# Changing a minibinder against a LysR-family molybdate regulator

The target was the LysR-family transcriptional regulator of molybdate metabolism from Burkholderiales, possibly a single domain of it.

Target sequence: MHSNNNDDSPAPTRSPQRVQLTYSLGTDGTAGPVHHPLFALLDALHRGGSISAAATALGFSYRHVWGELRRWETELGRSLIIWNKGQRAVLTSFGDKLLWAERRAQARLAPQIESLRMELERAFADAFDDRVDVLSVCASHDQALPLLRELALAEQLHLDIEFAGSLDALHTLDAGGCLLAGFHVLDGVARGSVSARTYRARLKPGHHKLIGFAQRVQGVMTAPGNPLKVGSLHDLSRPGLRWVGRPEGTGTRVLLEELIEQAGLKMPEAFALIEPSHGAAAQAVASGAADAAFGLEAAARAAGLGFVPLARERYFLVTLKSTLEQPAVQRLVSLLGSTTWARTLAGLPGYRATEPGAVLALTKVLPWWSYRSKH

Starting binder: MRFSLTLNVKIEKDDGSYDSVEVSGYLYDDGSLSIYISFSENMKKNKKLMKKFAKILIKFIKKNF

Structure prediction before any mutation:
Amino acid sequence: MHSNNNDDSPAPTRSPQRVQLTYSLGTDGTAGPVHHPLFALLDALHRGGSISAAATALGFSYRHVWGELRRWETELGRSLIIWNKGQRAVLTSFGDKLLWAERRAQARLAPQIESLRMELERAFADAFDDRVDVLSVCASHDQALPLLRELALAEQLHLDIEFAGSLDALHTLDAGGCLLAGFHVLDGVARGSVSARTYRARLKPGHHKLIGFAQRVQGVMTAPGNPLKVGSLHDLSRPGLRWVGRPEGTGTRVLLEELIEQAGLKMPEAFALIEPSHGAAAQAVASGAADAAFGLEAAARAAGLGFVPLARERYFLVTLKSTLEQPAVQRLVSLLGSTTWARTLAGLPGYRATEPGAVLALTKVLPWWSYRSKH
Amino acid sequence: MRFSLTLNVKIEKDDGSYDSVEVSGYLYDDGSLSIYISFSENMKKNKKLMKKFAKILIKFIKKNF
């Protein structure tokens, strides 16, 4: 791999400056605005099953952890752990609920935090190097795009990724708010499909080009071991089964609608709750706030959940034909075609590279348009 | 007070030192939002970067509250 600029002087390559973000949430009636230390204690206790194990994991003394737990119980007015049998400690129902509420809140905020980190890193790089190459991306939530960002950053190409619903991403591209959009559709989806009715008006042959990115598996996320035996979308109508939904206009919601229509089923009138991301949907199932969620295999695996595969979909990047030849876009296309990217995708459950980096015409990939009517 | 969010931003430099900024957002019951930003001394030395980070962080807080 050779240098991307005309000055081929052998200069030392510096690692990009990295931004570390930590955050904490506060709620009504709590003692302060920062609860991260408490949740770190609860998490370590949950994982280790004892104060000694938590202390070792956190790098504190037993007495420190014990004292902090007592202090928090006093401040909250509720017990957090069951104090019995010497050093064994187990979370109370209240302690467990706090831990899971924090995990859900963090999962809801995580895509926005990731986007913020990317923007801050670019701003830092801009302050010290006027020649920073930047690609703005607005895309449906995905677990591989941050990995692509990391690979691009190693070549001094900054991807600023804003996660949004697929329709909003396509709108942002056409409004000039980003250089690349990301959306996804069921593999092989037909002209009369829900997907075509949803996206066709936003995609203009000859104006937009697709860039191949990945295939990924979506299906049902369940509690570990699938104790409720959720096996298909027919289970959407099962009485008492609490499903997580996604906001209307999101790519995952459109995919679910497509699968429901193909199966001859009806969309439920209501979901037990709506979650904005794959990670948040997974945490709703992991916490027991819901029984099942539709989403990515990679998100289910990351949350320690069971997974029932239902569909393979293609995820595309979209750019305007007029911007495709920009050097930064061409560098991204080349990176997507690399064996390094293919190996990175192979490490994600349910992902694989499919025509990675290939620049594709809409009409070659999607059977959604007829010939122009000017006969 | 209904919700708060505190972000801690830390940038490790090549020499092992850090630039940092802390931002806190507090959403009160009457709908008002308070935002507090505290920059490390090293970060204060770069006014352009400090102003750019502040703009980004304030926008983030407003969008998510």

Nothing here was measured experimentally; all structures and binding effects are computational predictions.

## V9G, K10F and L49K

On the binder's first strand, V9 touched target L120 and K10 paired backbones with target Q20; L49, in its second helix, met target F124 and A127. Swapped into the starting design, the changes were predicted to impair binding severely. No reliable pose emerged. Glycine probably removed useful packing, while lysine brought charge to a nonpolar patch.

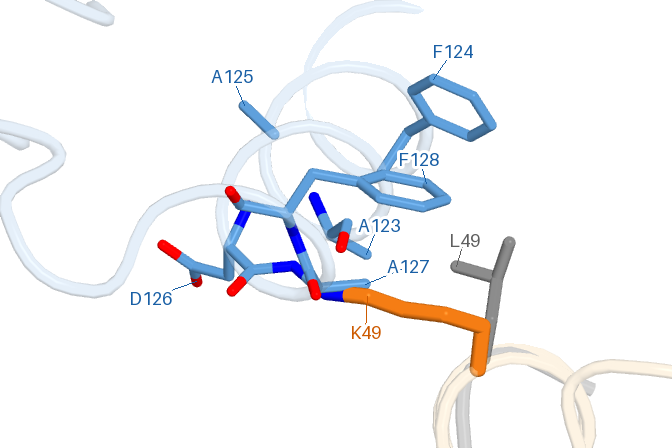
L49K overlaid on the earlier pose near target F124, A127 and F128, with the old side chain gray, the new orange and target residues blue. These views use one predicted model apiece and draw its polar contacts as dashes; the discussion ignores those that don't recur across predictions.

## I11V and F53Y

First-strand I11 contacted target V19 and F124, while helical F53 lay against target L120, A123 and F124. Carrying both changes, the binder was probably about as strong as the current lead, still the starting design. Valine kept both partners. Tyrosine hydrogen-bonded to the backbone of target L120 but lost F124, perhaps an even exchange.

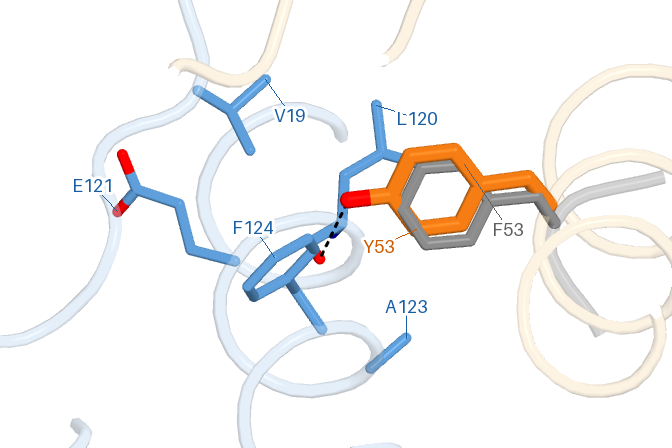
F53Y beside target L120, A123 and F124.

## R2T, S4N and L57W

In the first strand, R2 grazed target G26 through D28 and S4 hydrogen-bonded to target G26; helical L57 met target L116 and L120. The computed verdict was strongly detrimental. The binder could not be placed reliably. Tryptophan may have been too bulky between the helices, although the strand changes could also have contributed.

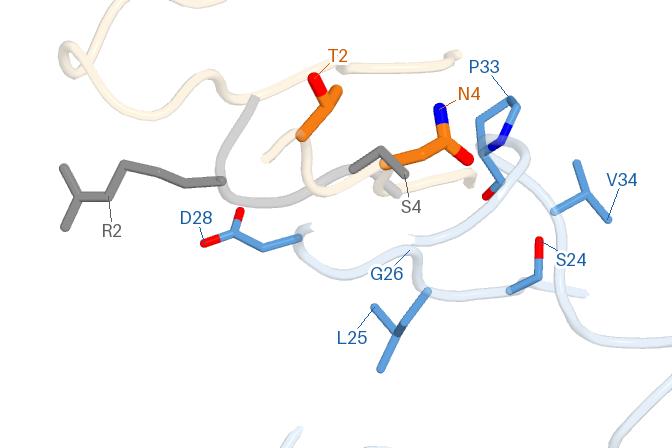
S4N and R2T overlaid on the earlier pose near target G26 and D28.

## S4T, D14P and F53Y

Binder S4 bonded to target G26, loop residue D14 brushed target Q17, and F53 contacted target L120, A123 and F124. Introduced into the current lead, the changes left predicted binding essentially unaltered and were not kept. Threonine preserved the bonds and proline rested against target Q17. Tyrosine again traded target F124 for a hydrogen bond, suggesting little net gain.

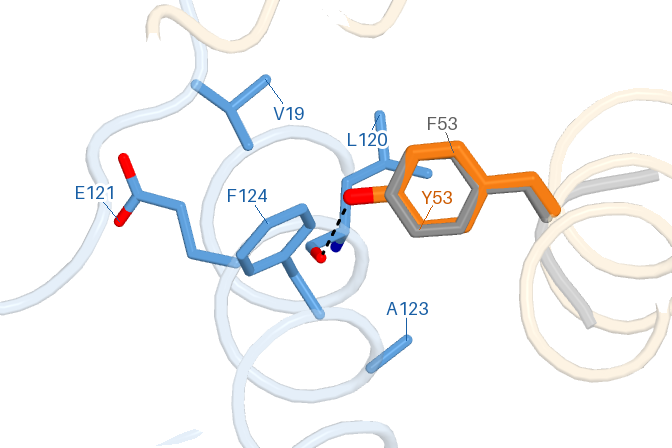
F53Y among target V19, L120, A123 and F124.

## E12D and F60E

First-strand E12 lightly touched target Q17, R18 and Q20, whereas helical F60 covered target Q112, I113 and L116. With these changes, the binder was probably weaker than the current lead. D12 gained a hydrogen bond to target Q20, but E60 retained only target L116. A carboxylate was likely a poor substitute for a ring on this largely nonpolar surface.

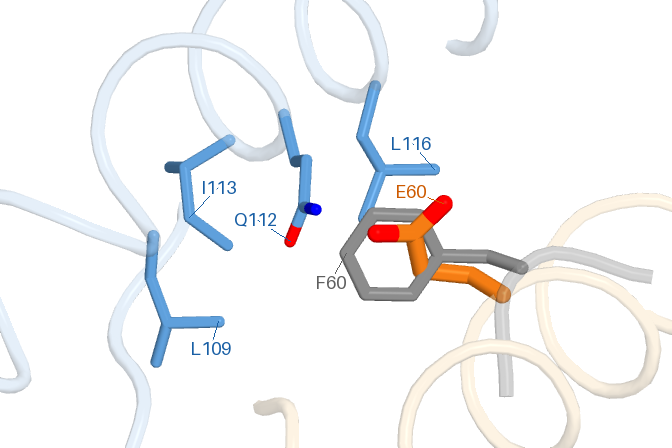
F60E near target L109, Q112, I113 and L116.

## M1G, D19Y and S24T

The binder's terminal M1 skimmed target D28; on its second strand, D19 skimmed target F124 and S24 had no lasting contact. The predicted effect was beneficial, and this variant became the current lead. Y19 lay against target F124 and F128, and binder R2 gained a backbone hydrogen bond with target D28. Replacing a charge with a ring beside two phenylalanines plausibly helped, though no change was tested alone.

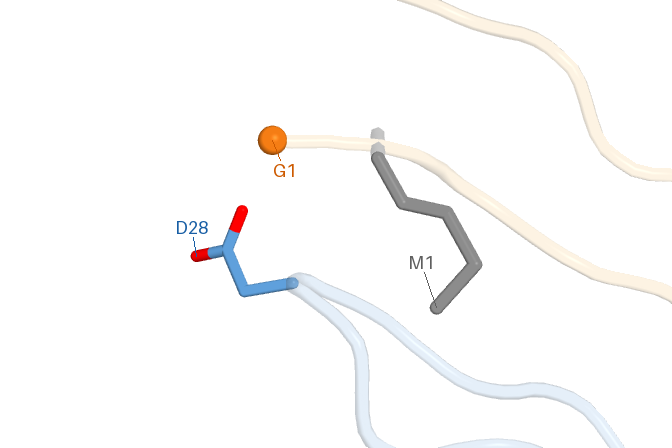
M1G beside target D28.

## G1V, V9D and K63Q

Binder G1 grazed target D28, V9 contacted target L120, and helical K63 formed a salt bridge with target E162. Placed in the current lead, the changes were predicted to weaken binding greatly. The pose shifted, D9 met target F124, and the salt bridge vanished along with backbone bonds to target G26 and D28. Charge at a hydrophobic strand position may have driven the rearrangement.

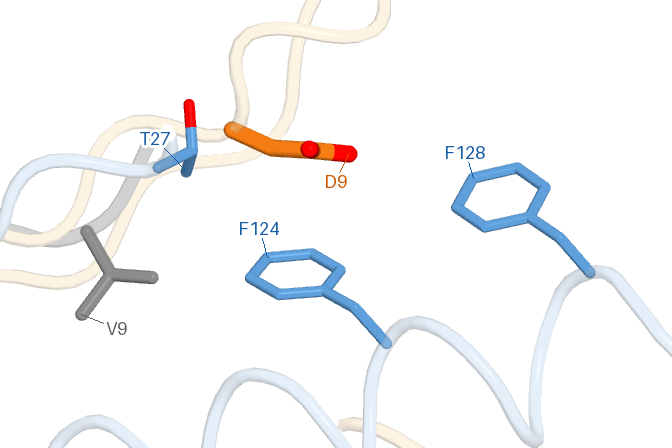
V9D near target T27, F124 and F128, with the old binder overlaid on the new pose.

## Y19I and L57E

Binder Y19 touched target F124 and F128, and L57 touched target L116 and L120. Carrying these changes, the binder was probably far weaker than the current lead. Modelling gave no dependable pose. Burying glutamate against two leucines would be costly, and losing the aromatic ring may have added to the penalty.

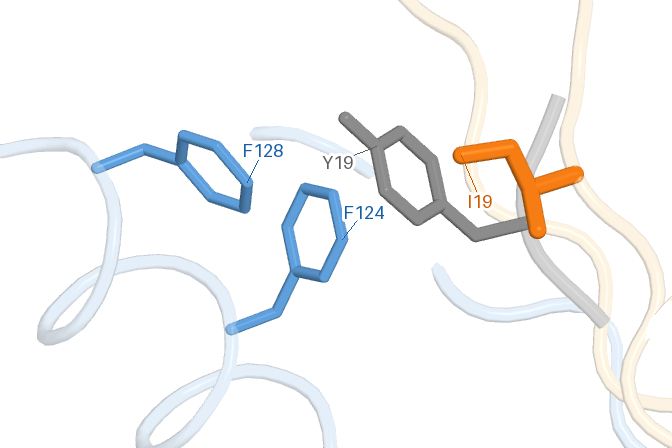
Y19I overlaid on the earlier pose beside target F124 and F128.

## T6H, L49V and I56M

First-strand T6 paired backbones with target S24. In the helix, L49 met target F124, A127 and F128, and I56 met target E119 and L120. The computed verdict was detrimental. Histidine kept the pairing and methionine added target A123, but V49 only brushed target A127, and binder Y19 lost target F128. Valine was probably too short to cover this patch.

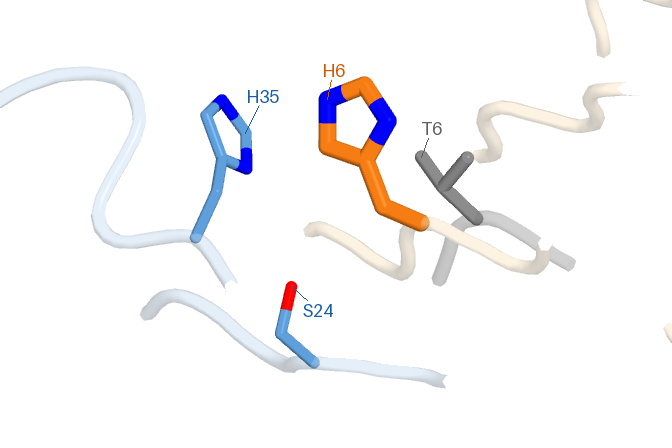
T6H near target S24 and H35.

## R2K and Y19D

Binder R2 shared a backbone hydrogen bond with target D28, while Y19 covered target F124 and F128. Swapped into the current lead, the pair impaired predicted binding. Lysine preserved the bond, but aspartate scarcely reached target F124. Because R2K was conservative, this reversal supported a role for the tyrosine without quite isolating it.

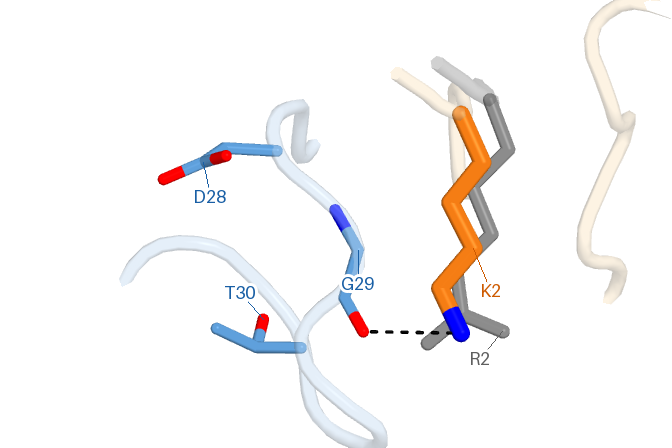
R2K near target D28, G29 and T30.

## L49Y and N64Q

Toward opposite ends of the binder's second helix, L49 contacted target F124, A127 and F128, and N64 skimmed target L109 and Q112. With both changes, the binder was expected to be much weaker than the current lead. The pose moved, and although Q64 hydrogen-bonded to target Q112, Y49 lost target F124. The larger ring perhaps could not fit where leucine had.

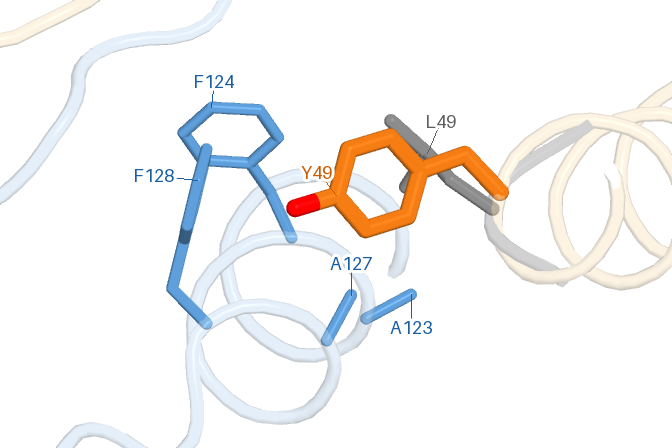
L49Y beside target F124, A127 and F128.

## E12M and L49Y

Binder E12 made only a glancing contact with target Q17, while L49 sat against target F124, A127 and F128. The modelled effect was strongly detrimental. M12 gained a backbone bond with target R18, yet Y49 again missed target F124. Two large setbacks with different accompanying changes pointed to L49Y as the likely cause.

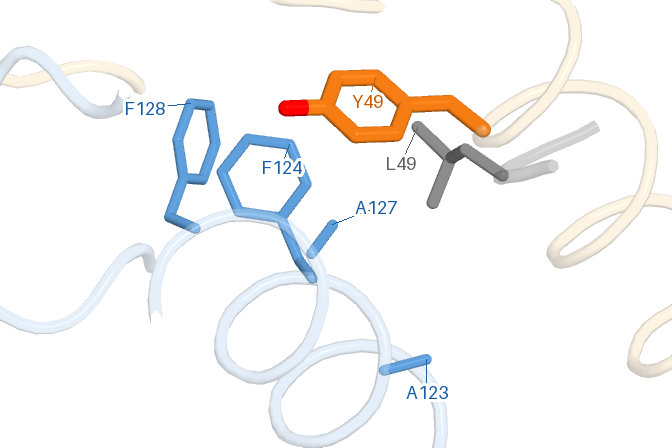
L49Y among target A123, F124, A127 and F128.

## G1E, K13S and N46D

Binder G1 brushed target D28, first-strand K13 lay against target Q17 and F124, and loop residue N46 grazed target F128. Introduced into the current lead, the changes were predicted to impair binding. S13 kept only target F124, D46 had no stable contact, and binder L49 lost target F128. Thinner packing around the phenylalanines may have been responsible, as may the added negative charge.

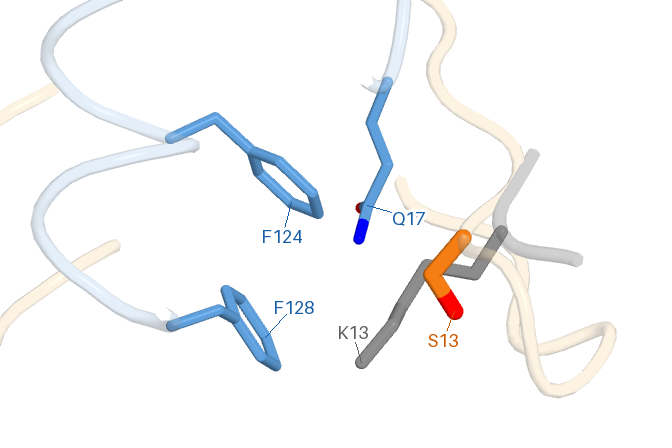
K13S near target Q17, F124 and F128.

## R2Y, K13L and F60L

Binder R2 bonded to target D28, K13 touched target Q17 and F124, and F60 spanned target Q112, I113 and L116. Carrying these changes, the binder was probably far weaker than the current lead. Y2 added packing against target T27 and D28, but L13 lost target Q17 and L60 lost target I113. Leucine may have underfilled the ring's site, though the contacts did not explain so large a drop.

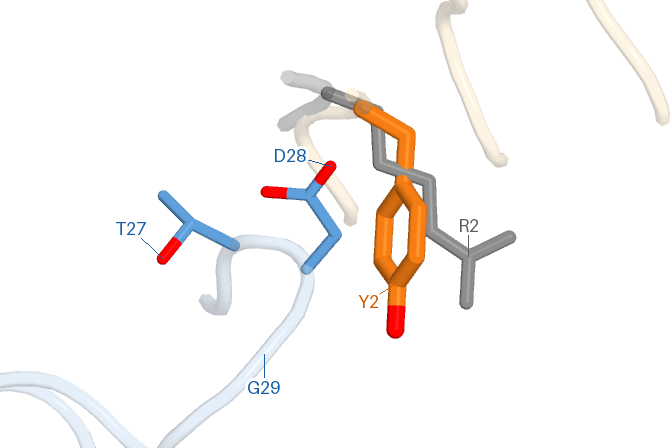
R2Y beside target T27, D28 and G29.

## S4L and F53Y

Binder S4 paired backbones with target G26, and F53 rested against target L120, A123 and F124. The computed verdict was beneficial, making this variant the current lead. Y53 hydrogen-bonded to the backbone of target L120, this time keeping F124. L4 lost the pairing, but binder F3, L7 and V9 gained target G32, Y23 and L21, respectively. Since F53Y had appeared in two neutral variants, the gain may have depended on L4 resettling the strand or on the changes already carried forward.

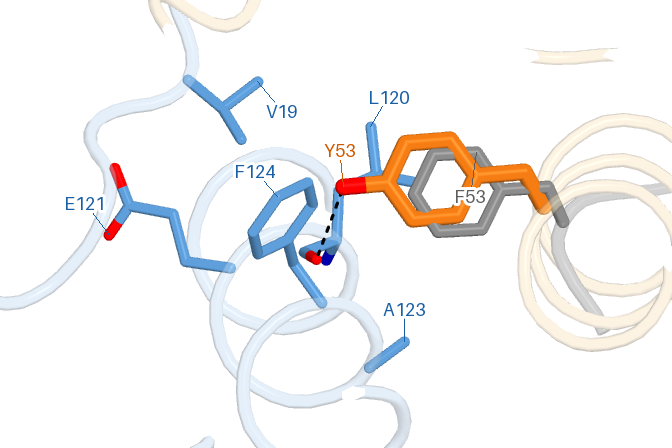
F53Y near target L120, E121, A123 and F124.

## G1M, F3K and K52E

Binder G1 had no persistent contact, first-strand F3 met target G32 and P33, and helical K52 skimmed target A123, D126 and A127. Swapped into the current lead, the changes hardly altered predicted binding and were not kept. K3 contacted target T27 and D28 instead, with a backbone bond to T27, while M1 and E52 remained peripheral. One set of contacts apparently compensated for another.

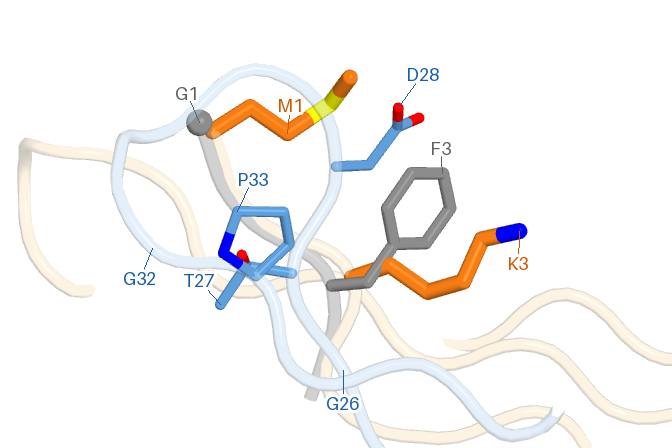
F3K and G1M near target T27, D28, G32 and P33.

## The design with M1G, S4L, D19Y, S24T and F53Y

The best design overall carried these five changes and was predicted to bind far better than the start.

Final binder: GRFLLTLNVKIEKDDGSYYSVEVTGYLYDDGSLSIYISFSENMKKNKKLMKKYAKILIKFIKKNF

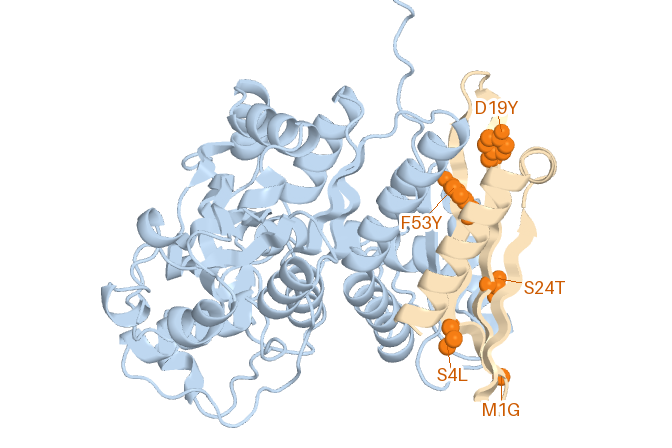
The final complex, with the target pale blue, the binder pale orange and side chains that differ from the start as orange spheres.

The predictions favored a binder that paired a strand with the target's strand and laid a helix against its helix. Binder T6, N8 and K10 supplied backbone bonds to target S24, T22 and Q20. The alternating hydrophobic residues L5, L7, V9 and I11 covered target L25, Y23, L21 and V19 and reached L120 and F124.

Along the binder's helix, the favored side chains were leucine at 49 and 57, phenylalanine or tyrosine at 53, a nonpolar residue at 56 and phenylalanine at 60. Binder Y19 added an aromatic contact with target F124, while K59 and K63 formed salt bridges with target E119 and E162.

The predictions argued against charge at binder positions 9, 19, 49, 57 and 60, against tyrosine or valine at 49, and more tentatively against glycine at 9, tryptophan at 57 or leucine at 60. Because changes always came in groups, these preferences remain inferences, but extra peripheral hydrogen bonds generally failed to make up for poorer hydrophobic packing.